# Minibinder variants against a Bdellovibrionales thioredoxin

The target was thioredoxin from a Bdellovibrionales bacterium.

Target sequence: MESFAACEKCQAVNRVNLATAQGRTPICAKCKEKLPIHAGVVTVTDKTMASLTSGSPIPVVVDFWADWCGPCKAFAPIFADVARELGGRFVFAKLDTDANPHSSARFNIRGIPSLIAFSKGKELARSSGAMPPQAFKSWLAGLAR

Starting binder: DDRLYLQEFAFRPPGRKYPVIYARLRYRNSRGETEYFSLAYPYRKDSYDERDLRRDFYERYWHYLRRRFGVDRLYFE

Predicted starting complex, target first:
């Protein structure tokens, strides 16, 4: 199963084998920096959002969150578990809205957590609020048709 | 019961300068089970009276909730 990560330094989109990436951080093929992926979840920022969402050959689901957000913290393990189960069908990415105000403004994030799914740089769908695992998986299934 | 119930609170999380609203919505899903979804957002208004919090939540989310759940009002708990 494969995922995709944009290098924070050079923004190149790298394919990542999720099975071999367990327990070690893959590196960018171009610049050799560690890729922002951990346990199948990719970190994106204002710098890398466009590269990842446009450059990924599979849909990208971005979880918009912040440290102060209790519902975001409650959703984080659900997001991580689903990313482990459905890795390879979607890129599962997270964006810290406090650290990345440009993306929060651009996508008009009015409350968090918010999920936005992208394909080839275009928004497919969005959902507001932390949700149980089955609701999240059902939402994703509607996208992967 | 197809009602959408809102419970909300204003809190100031540790290390934060201003309060946030935590909102939990309770509804019945397509399988007839009770289900919740929760969200949070910054609140920078002067009043934390429940009616003012509800009005702000309505202004912020009503169109989204109406479209998502097909409901004609919120109920408060």
């Amino acid at each position: 199963m494969e995922s995709f990560a944009a290098c924070e330094k050079c923004q190149a989109v790298n394919r990542v084998n999720l099975a071999t990436a367990q327990g070690r951080t893959p590196i960018c093929a171009k610049c050799k920096e560690k890729l922002p992926i951990h346990a199948g979840v990719v970190t994106v920022t204002d710098k890398t959002m466009a590269s990842l969402t446009s450059g990924s050959p599979i849909p990208v689901v971005v979880d918009f969150w912040a440290d102060w957000c209790g519902p975001c913290k409650a959703f984080a393990p659900i997001f991580a578990d689903v990313a482990r189960e459905l890795g390879g069908r979607f890129v599962f990415a997270k964006l810290d809205t406090d650290a990345n105000p440009h993306s929060s403004a651009r996508f008009n994030i009015r409350g968090i957590p918010s999920l936005i799914a992208f394909s080839k740089g275009k928004e497919l769908a969005r959902s507001s609020g932390a949700m149980p695992p089955q609701a999240f998986k059902s939402w994703l299934a509607g996208l992967a048709r | 019961d197809d009602r959408l119930y809102l419970q909300e609170f204003a809190f100031r999380p540790p290390g934060r300068k201003y309060p946030v609203i935590y909102a939990r919505l309770r509804y019945r899903n397509s399988r007839g089970e009770t289900e919740y979804f929760s969200l949070a957002y910054p609140y920078r208004k002067d009043s934390y009276d429940e009616r003012d919090l509800r009005r702000d939540f309505y202004e912020r989310y009503w169109h989204y909730l109406r479209r998502r759940f097909g409901v004609d009002r919120l109920y408060f708990e």

All structures and binding outcomes here were predicted by computer, and none was measured.

Variant 1. With Y22M/S38H on the binder, predicted affinity fell below that of the starting design, which remained the incumbent. Both strand positions still rested on target Pro71, and His38 kept the backbone hydrogen bond to target Ala130. Met22, having no hydroxyl, lost tyrosine's bond to the target Trp68 backbone. That loss or histidine's bulk may have been responsible.

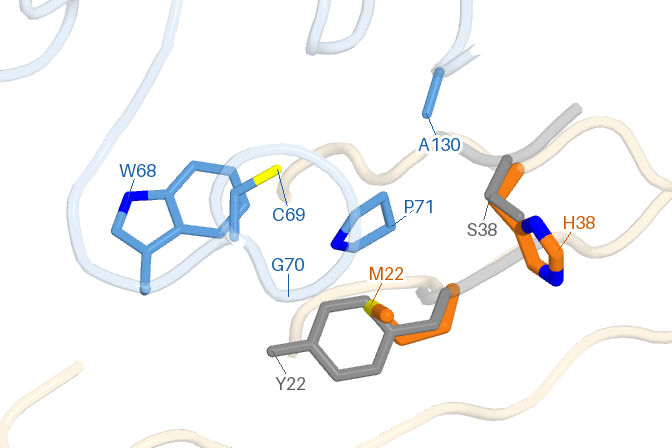
Y22M/S38H near target Trp68, Pro71 and Ala130, with old side chains gray, new ones orange and target residues blue. Dashes in these pictures mark polar contacts in a single prediction; some don't hold up in repeat predictions, and the text doesn't count them.

Variant 2. The binder with S38A/Y64D was predicted to underperform the incumbent. Ala38 preserved serine's contacts. In the binder's helix, Tyr64 had lain against target Ser128 and bonded to its backbone, whereas the short, charged Asp64 made no lasting contact, a plausible cost.

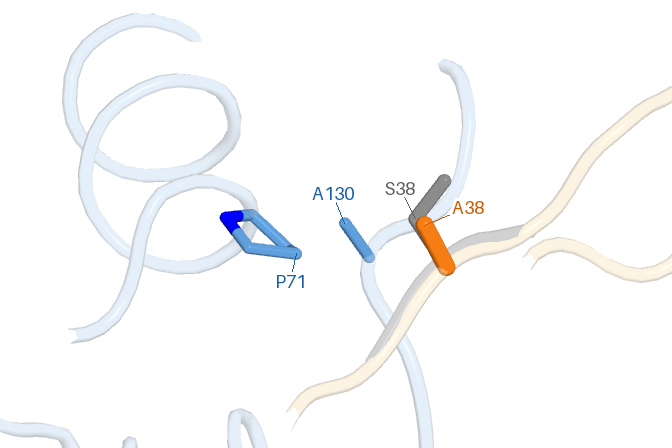
S38A beside target Pro71 and Ala130.

Variant 3. Once Y22I/L39Q was made, the modelled grip was far looser, and no reliable pose emerged. Binder Tyr22 had touched target Trp68 and Pro71, while Leu39 had covered target Gly129. A polar glutamine may have suited that close-fitting strand position poorly, though Ile22 could also have contributed.

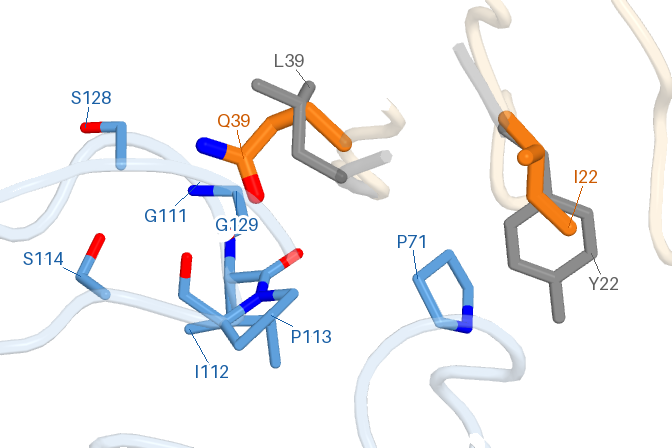
Y22I/L39Q with target Pro71, Ser128 and Gly129.

Variant 4. R16N/F37Y/R51E raised predicted affinity and became the incumbent. In a binder loop, Asn16 gave up arginine's salt bridge to target Asp98 and only grazed target Trp68. Strand residue 37 shifted from target Ser128 and Gly129 to Met131, and position 51 stayed out of contact. Binder Glu35 and Arg68 also lost contacts. An aromatic ring against methionine may have helped, but no swap was tested alone.

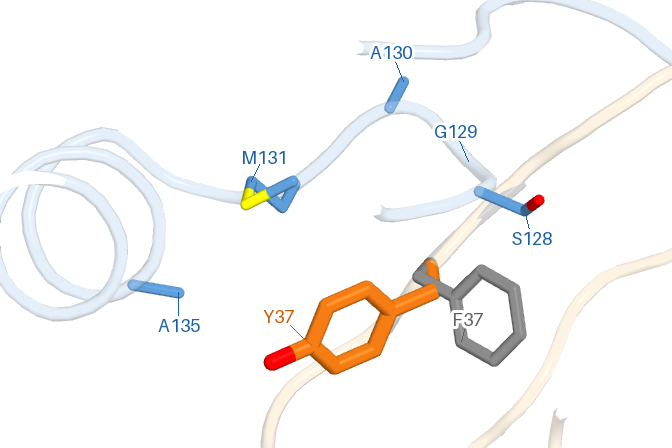
F37Y among target Ser128, Gly129 and Met131.

Variant 5. The binder carrying I21L/Y37F/S38D was expected to bind more weakly than the incumbent. Position 21 touched the target in neither form. Phe37 left target Met131 for Ser128 and Gly129, and binder Glu35 and Arg68 regained contact. Asp38 retained serine's contacts but put a charge beside nonpolar target Pro71. That charge or the departure from Met131 could explain the decline.

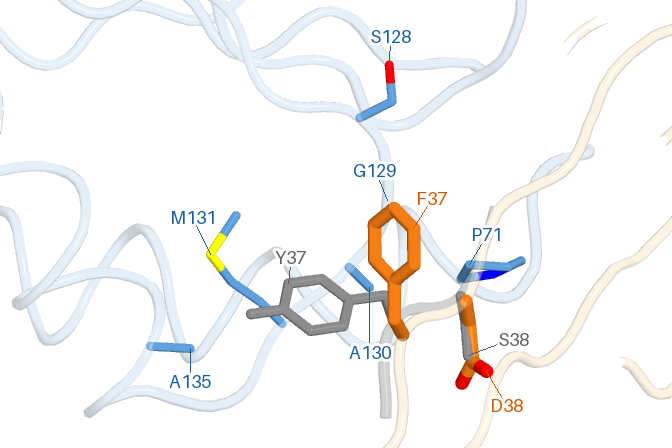
Y37F/S38D near target Pro71, Ala130 and Met131.

Variant 6. With R31V/S38T/L39Q in place, the computed hold was much weaker and the placement unreliable. Binder loop residue Arg31 had made no stable contact, but Ser38 had paired with target Ala130, and Leu39 had lain on target Ser128 and Gly129. This second failure involving Gln39 suggested a need for leucine's hydrophobic surface.

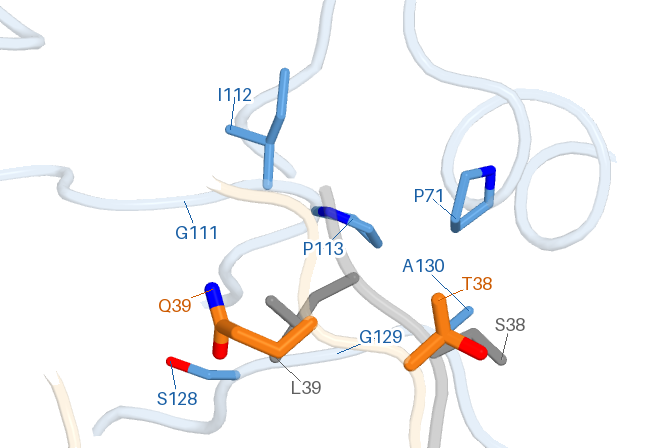
S38T/L39Q laid onto the earlier pose, with target Pro71, Gly129 and Ala130.

Variant 7. Y22E/Y61L increased predicted affinity and was carried forward. Binder Tyr22 had by then only leaned on target Pro71, as Glu22 also did. In the helix, Leu61 traded tyrosine's bond to the target Gly111 backbone for packing on target Arg110, perhaps because leucine suits arginine's hydrocarbon stem. Binder Arg68 also gained packing and a hydrogen bond with target Ser127.

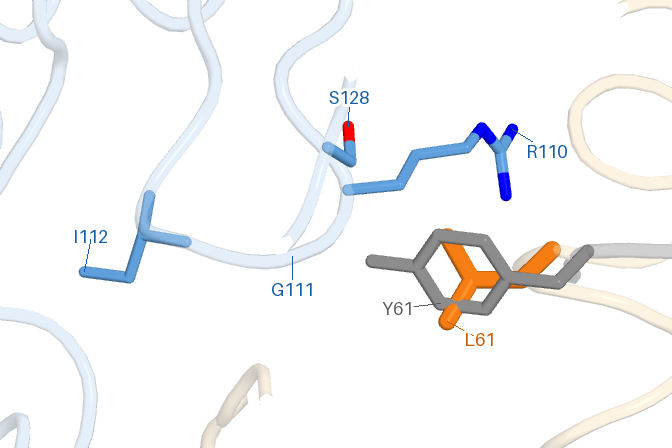
Y61L beside target Arg110 and Gly111.

Variant 8. The binder with R60Y/Y64Q was predicted to fall far short of the incumbent and had no dependable pose. Its helix gave up Arg60, which had packed on target Arg110 and bonded to its backbone, and Tyr64, which had rested on target Arg126. Either loss might have unseated it.

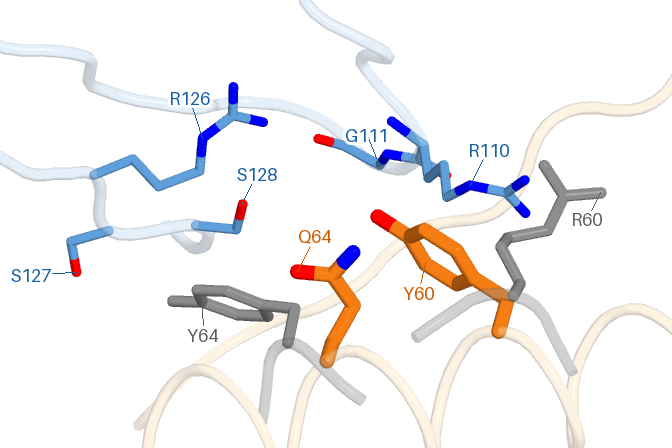
R60Y/Y64Q overlaid on the earlier pose, near target Arg110 and Arg126.

Variant 9. After S38D/P42R/Y48T, the predicted grip loosened sharply. Asp38 kept serine's contacts, and loop position 48 stayed off the target. Arg42 packed on target Trp68 as proline had, and added a salt bridge to target Asp98. However, binder Leu39 lost target Ser128, and binder Arg68 lost target Ser127. Removing a rigid proline may have disturbed the binder's strand.

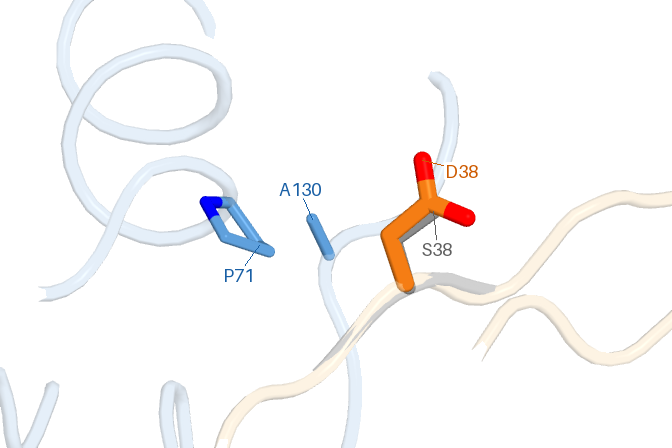
S38D next to target Pro71 and Ala130.

Variant 10. V20Y/R60A/R68W greatly decreased predicted affinity, leaving the pose uncertain. Binder Val20 had touched target Trp68, Arg60 had engaged target Arg110, and binder Arg68 had reached target Ser127 and Trp139. With three contact points altered together, the cause could not be assigned.

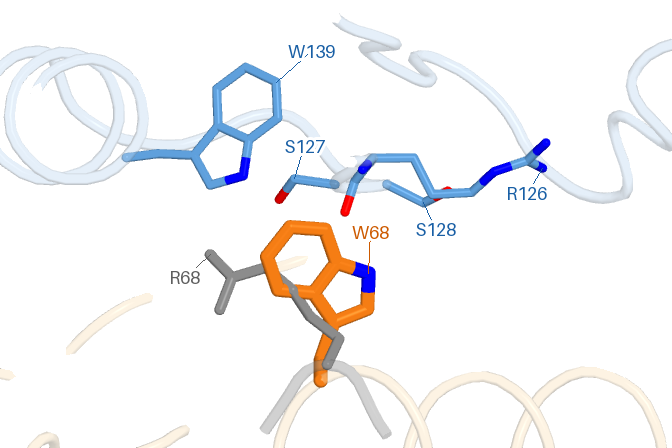
R68W placed on the earlier pose, with target Ser127 and Trp139.

Variant 11. The binder with Y64Q/R68Q was predicted to outbind the incumbent and replaced it. Gln64 exchanged packing on target Arg126 for a hydrogen bond to target Ser128. Gln68 lost target Trp139, kept both contacts with Ser127 and bonded to the Ser128 backbone. Neutral amides, which both donate and accept hydrogen bonds, seemed to suit these serines. In hindsight, R60Y was the likelier problem in variant 8.

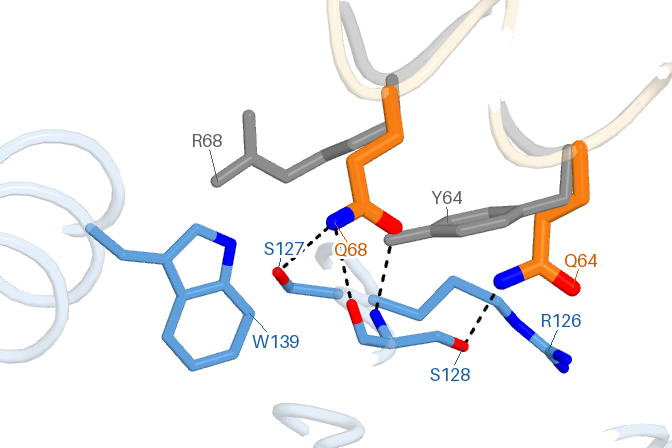
Y64Q/R68Q facing target Ser127 and Ser128.

Variant 12. Once V20Y/Q68T was made, the binder was expected to hold less tightly. Tyr20 kept valine's packing on target Trp68 and added a bond to its backbone. The shorter Thr68 still touched target Ser127 but lost the hydrogen bond to it, a possible cost. Among other shifts, binder Asn16 left target Trp68, and binder Arg67 came near the like-charged target Arg126.

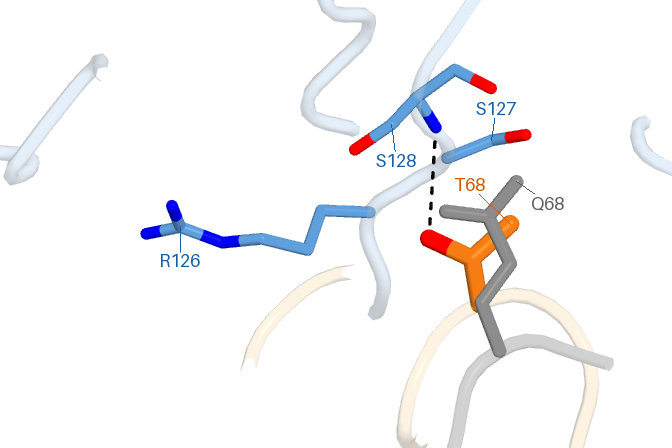
Q68T beside target Ser127 and Ser128.

Variant 13. With P13F/Y37L/A40N, predicted affinity dropped steeply and no trustworthy pose was found. Binder Pro13 had only brushed target Trp68, while Tyr37 had covered target Gly129 and Met131. Strand residue Ala40 had sat against target Pro71, backbone-paired with target Ile112. Asparagine may have crowded that spot, although losing the Tyr37 ring could also have mattered.

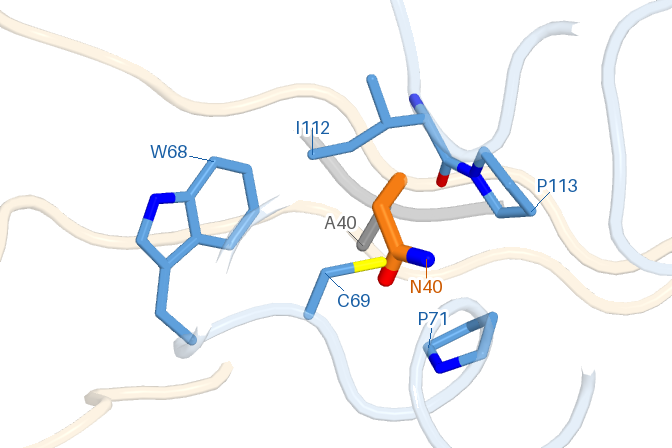
A40N superimposed on the earlier pose, near target Pro71 and Ile112.

Variant 14. The binder with Q7D/Q68R roughly matched the incumbent in the prediction and was not adopted. Position 7 remained out of contact. Arg68 kept target Ser127 and regained Trp139 but lacked the Ser128 backbone bond. Binder Gln64 switched its bond from target Ser128 to the Asn108 backbone, and binder Asn16 left target Trp68. Either long polar residue therefore appeared workable at binder position 68.

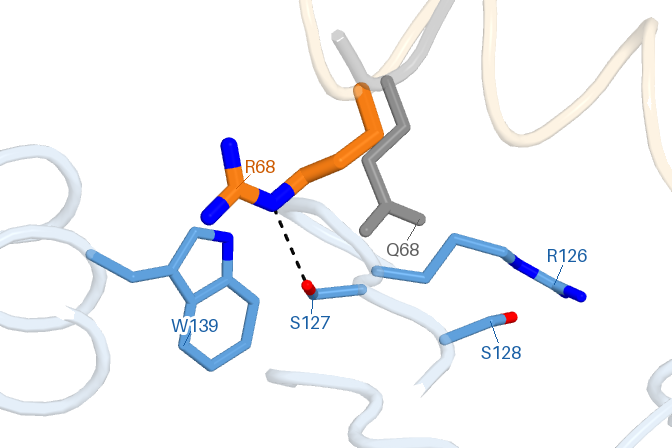
Q68R with target Ser127, Ser128 and Trp139.

Variant 15. After Y36F/R60S, the modelled grip was looser than the incumbent's. Strand position 36 only skimmed target Ala130, Met131 and Pro132 with either ring. Ser60 scarcely reached target Arg110, losing arginine's packing and hydrogen bond. That seemed the likelier cause, since every variant replacing binder Arg60 had fared worse.

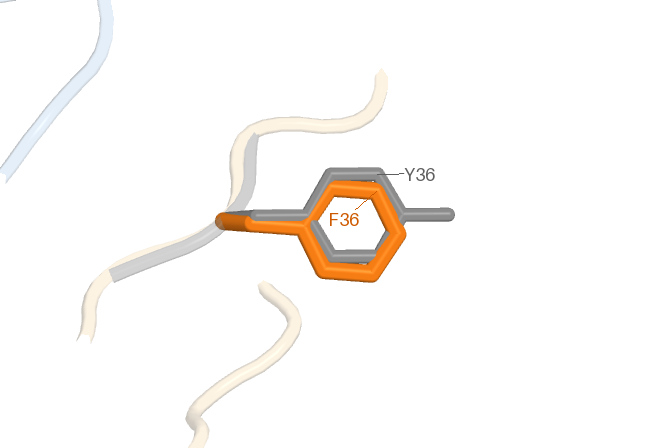
Y36F, with no target residue close enough to be drawn.

Variant 16. N16E/A40K lowered predicted affinity greatly and yielded no credible pose. Binder Asn16 had packed on target Trp68, and Ala40 had fitted against target Pro71 while pairing with Ile112. Lysine was probably too large there, in line with Asn40, though Glu16 was not tested separately.

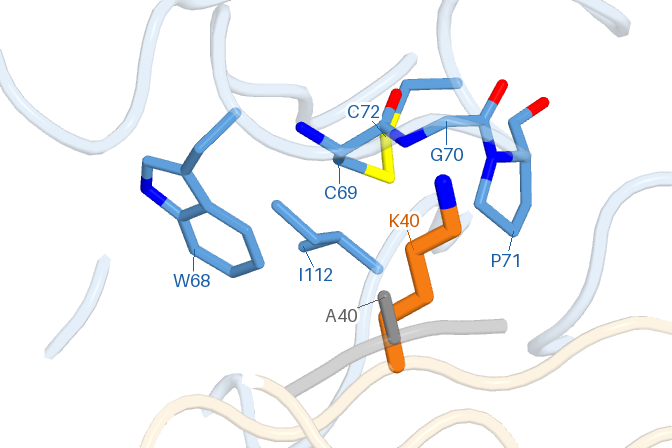
A40K laid onto the earlier pose, among target Trp68, Pro71 and Ile112.

The best design was variant 11, which accumulated R16N/F37Y/R51E, Y22E/Y61L and Y64Q/R68Q. It was predicted to bind far better than the start, with a confidently modelled interface.

Final binder: DDRLYLQEFAFRPPGNKYPVIEARLRYRNSRGETEYYSLAYPYRKDSYDEEDLRRDFYERLWHQLRRQFGVDRLYFE

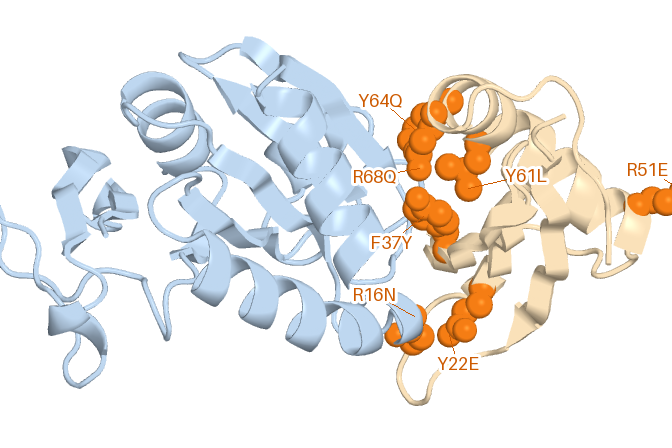
The final complex, with the target pale blue, the binder pale orange and side chains changed from the start as orange spheres.

The predictions favored a binder strand with Ser38 and Ala40 resting on target Pro71 and backbone-paired to target Ala130 and Ile112. Hydrophobic Leu39 covered target Ser128 and Gly129, and aromatic Tyr37 reached target Met131. Binder Asn16, Val20 and Pro42 packed on target Trp68, with Glu22 against Pro71. On the helix, the predictions favored Arg60 and nonpolar Leu61 against target Arg110, and long hydrogen-bonding side chains toward target Ser127 and Ser128: glutamine at 64, and glutamine or arginine at 68.

They disfavored variants with larger residues at binder position 40, glutamine at 39, any tested replacement of Ser38 or Arg60, or short side chains at 64 and 68. A salt bridge to target Asp98 appeared dispensable. Because swaps always came in groups, these preferences for individual positions remained inferences.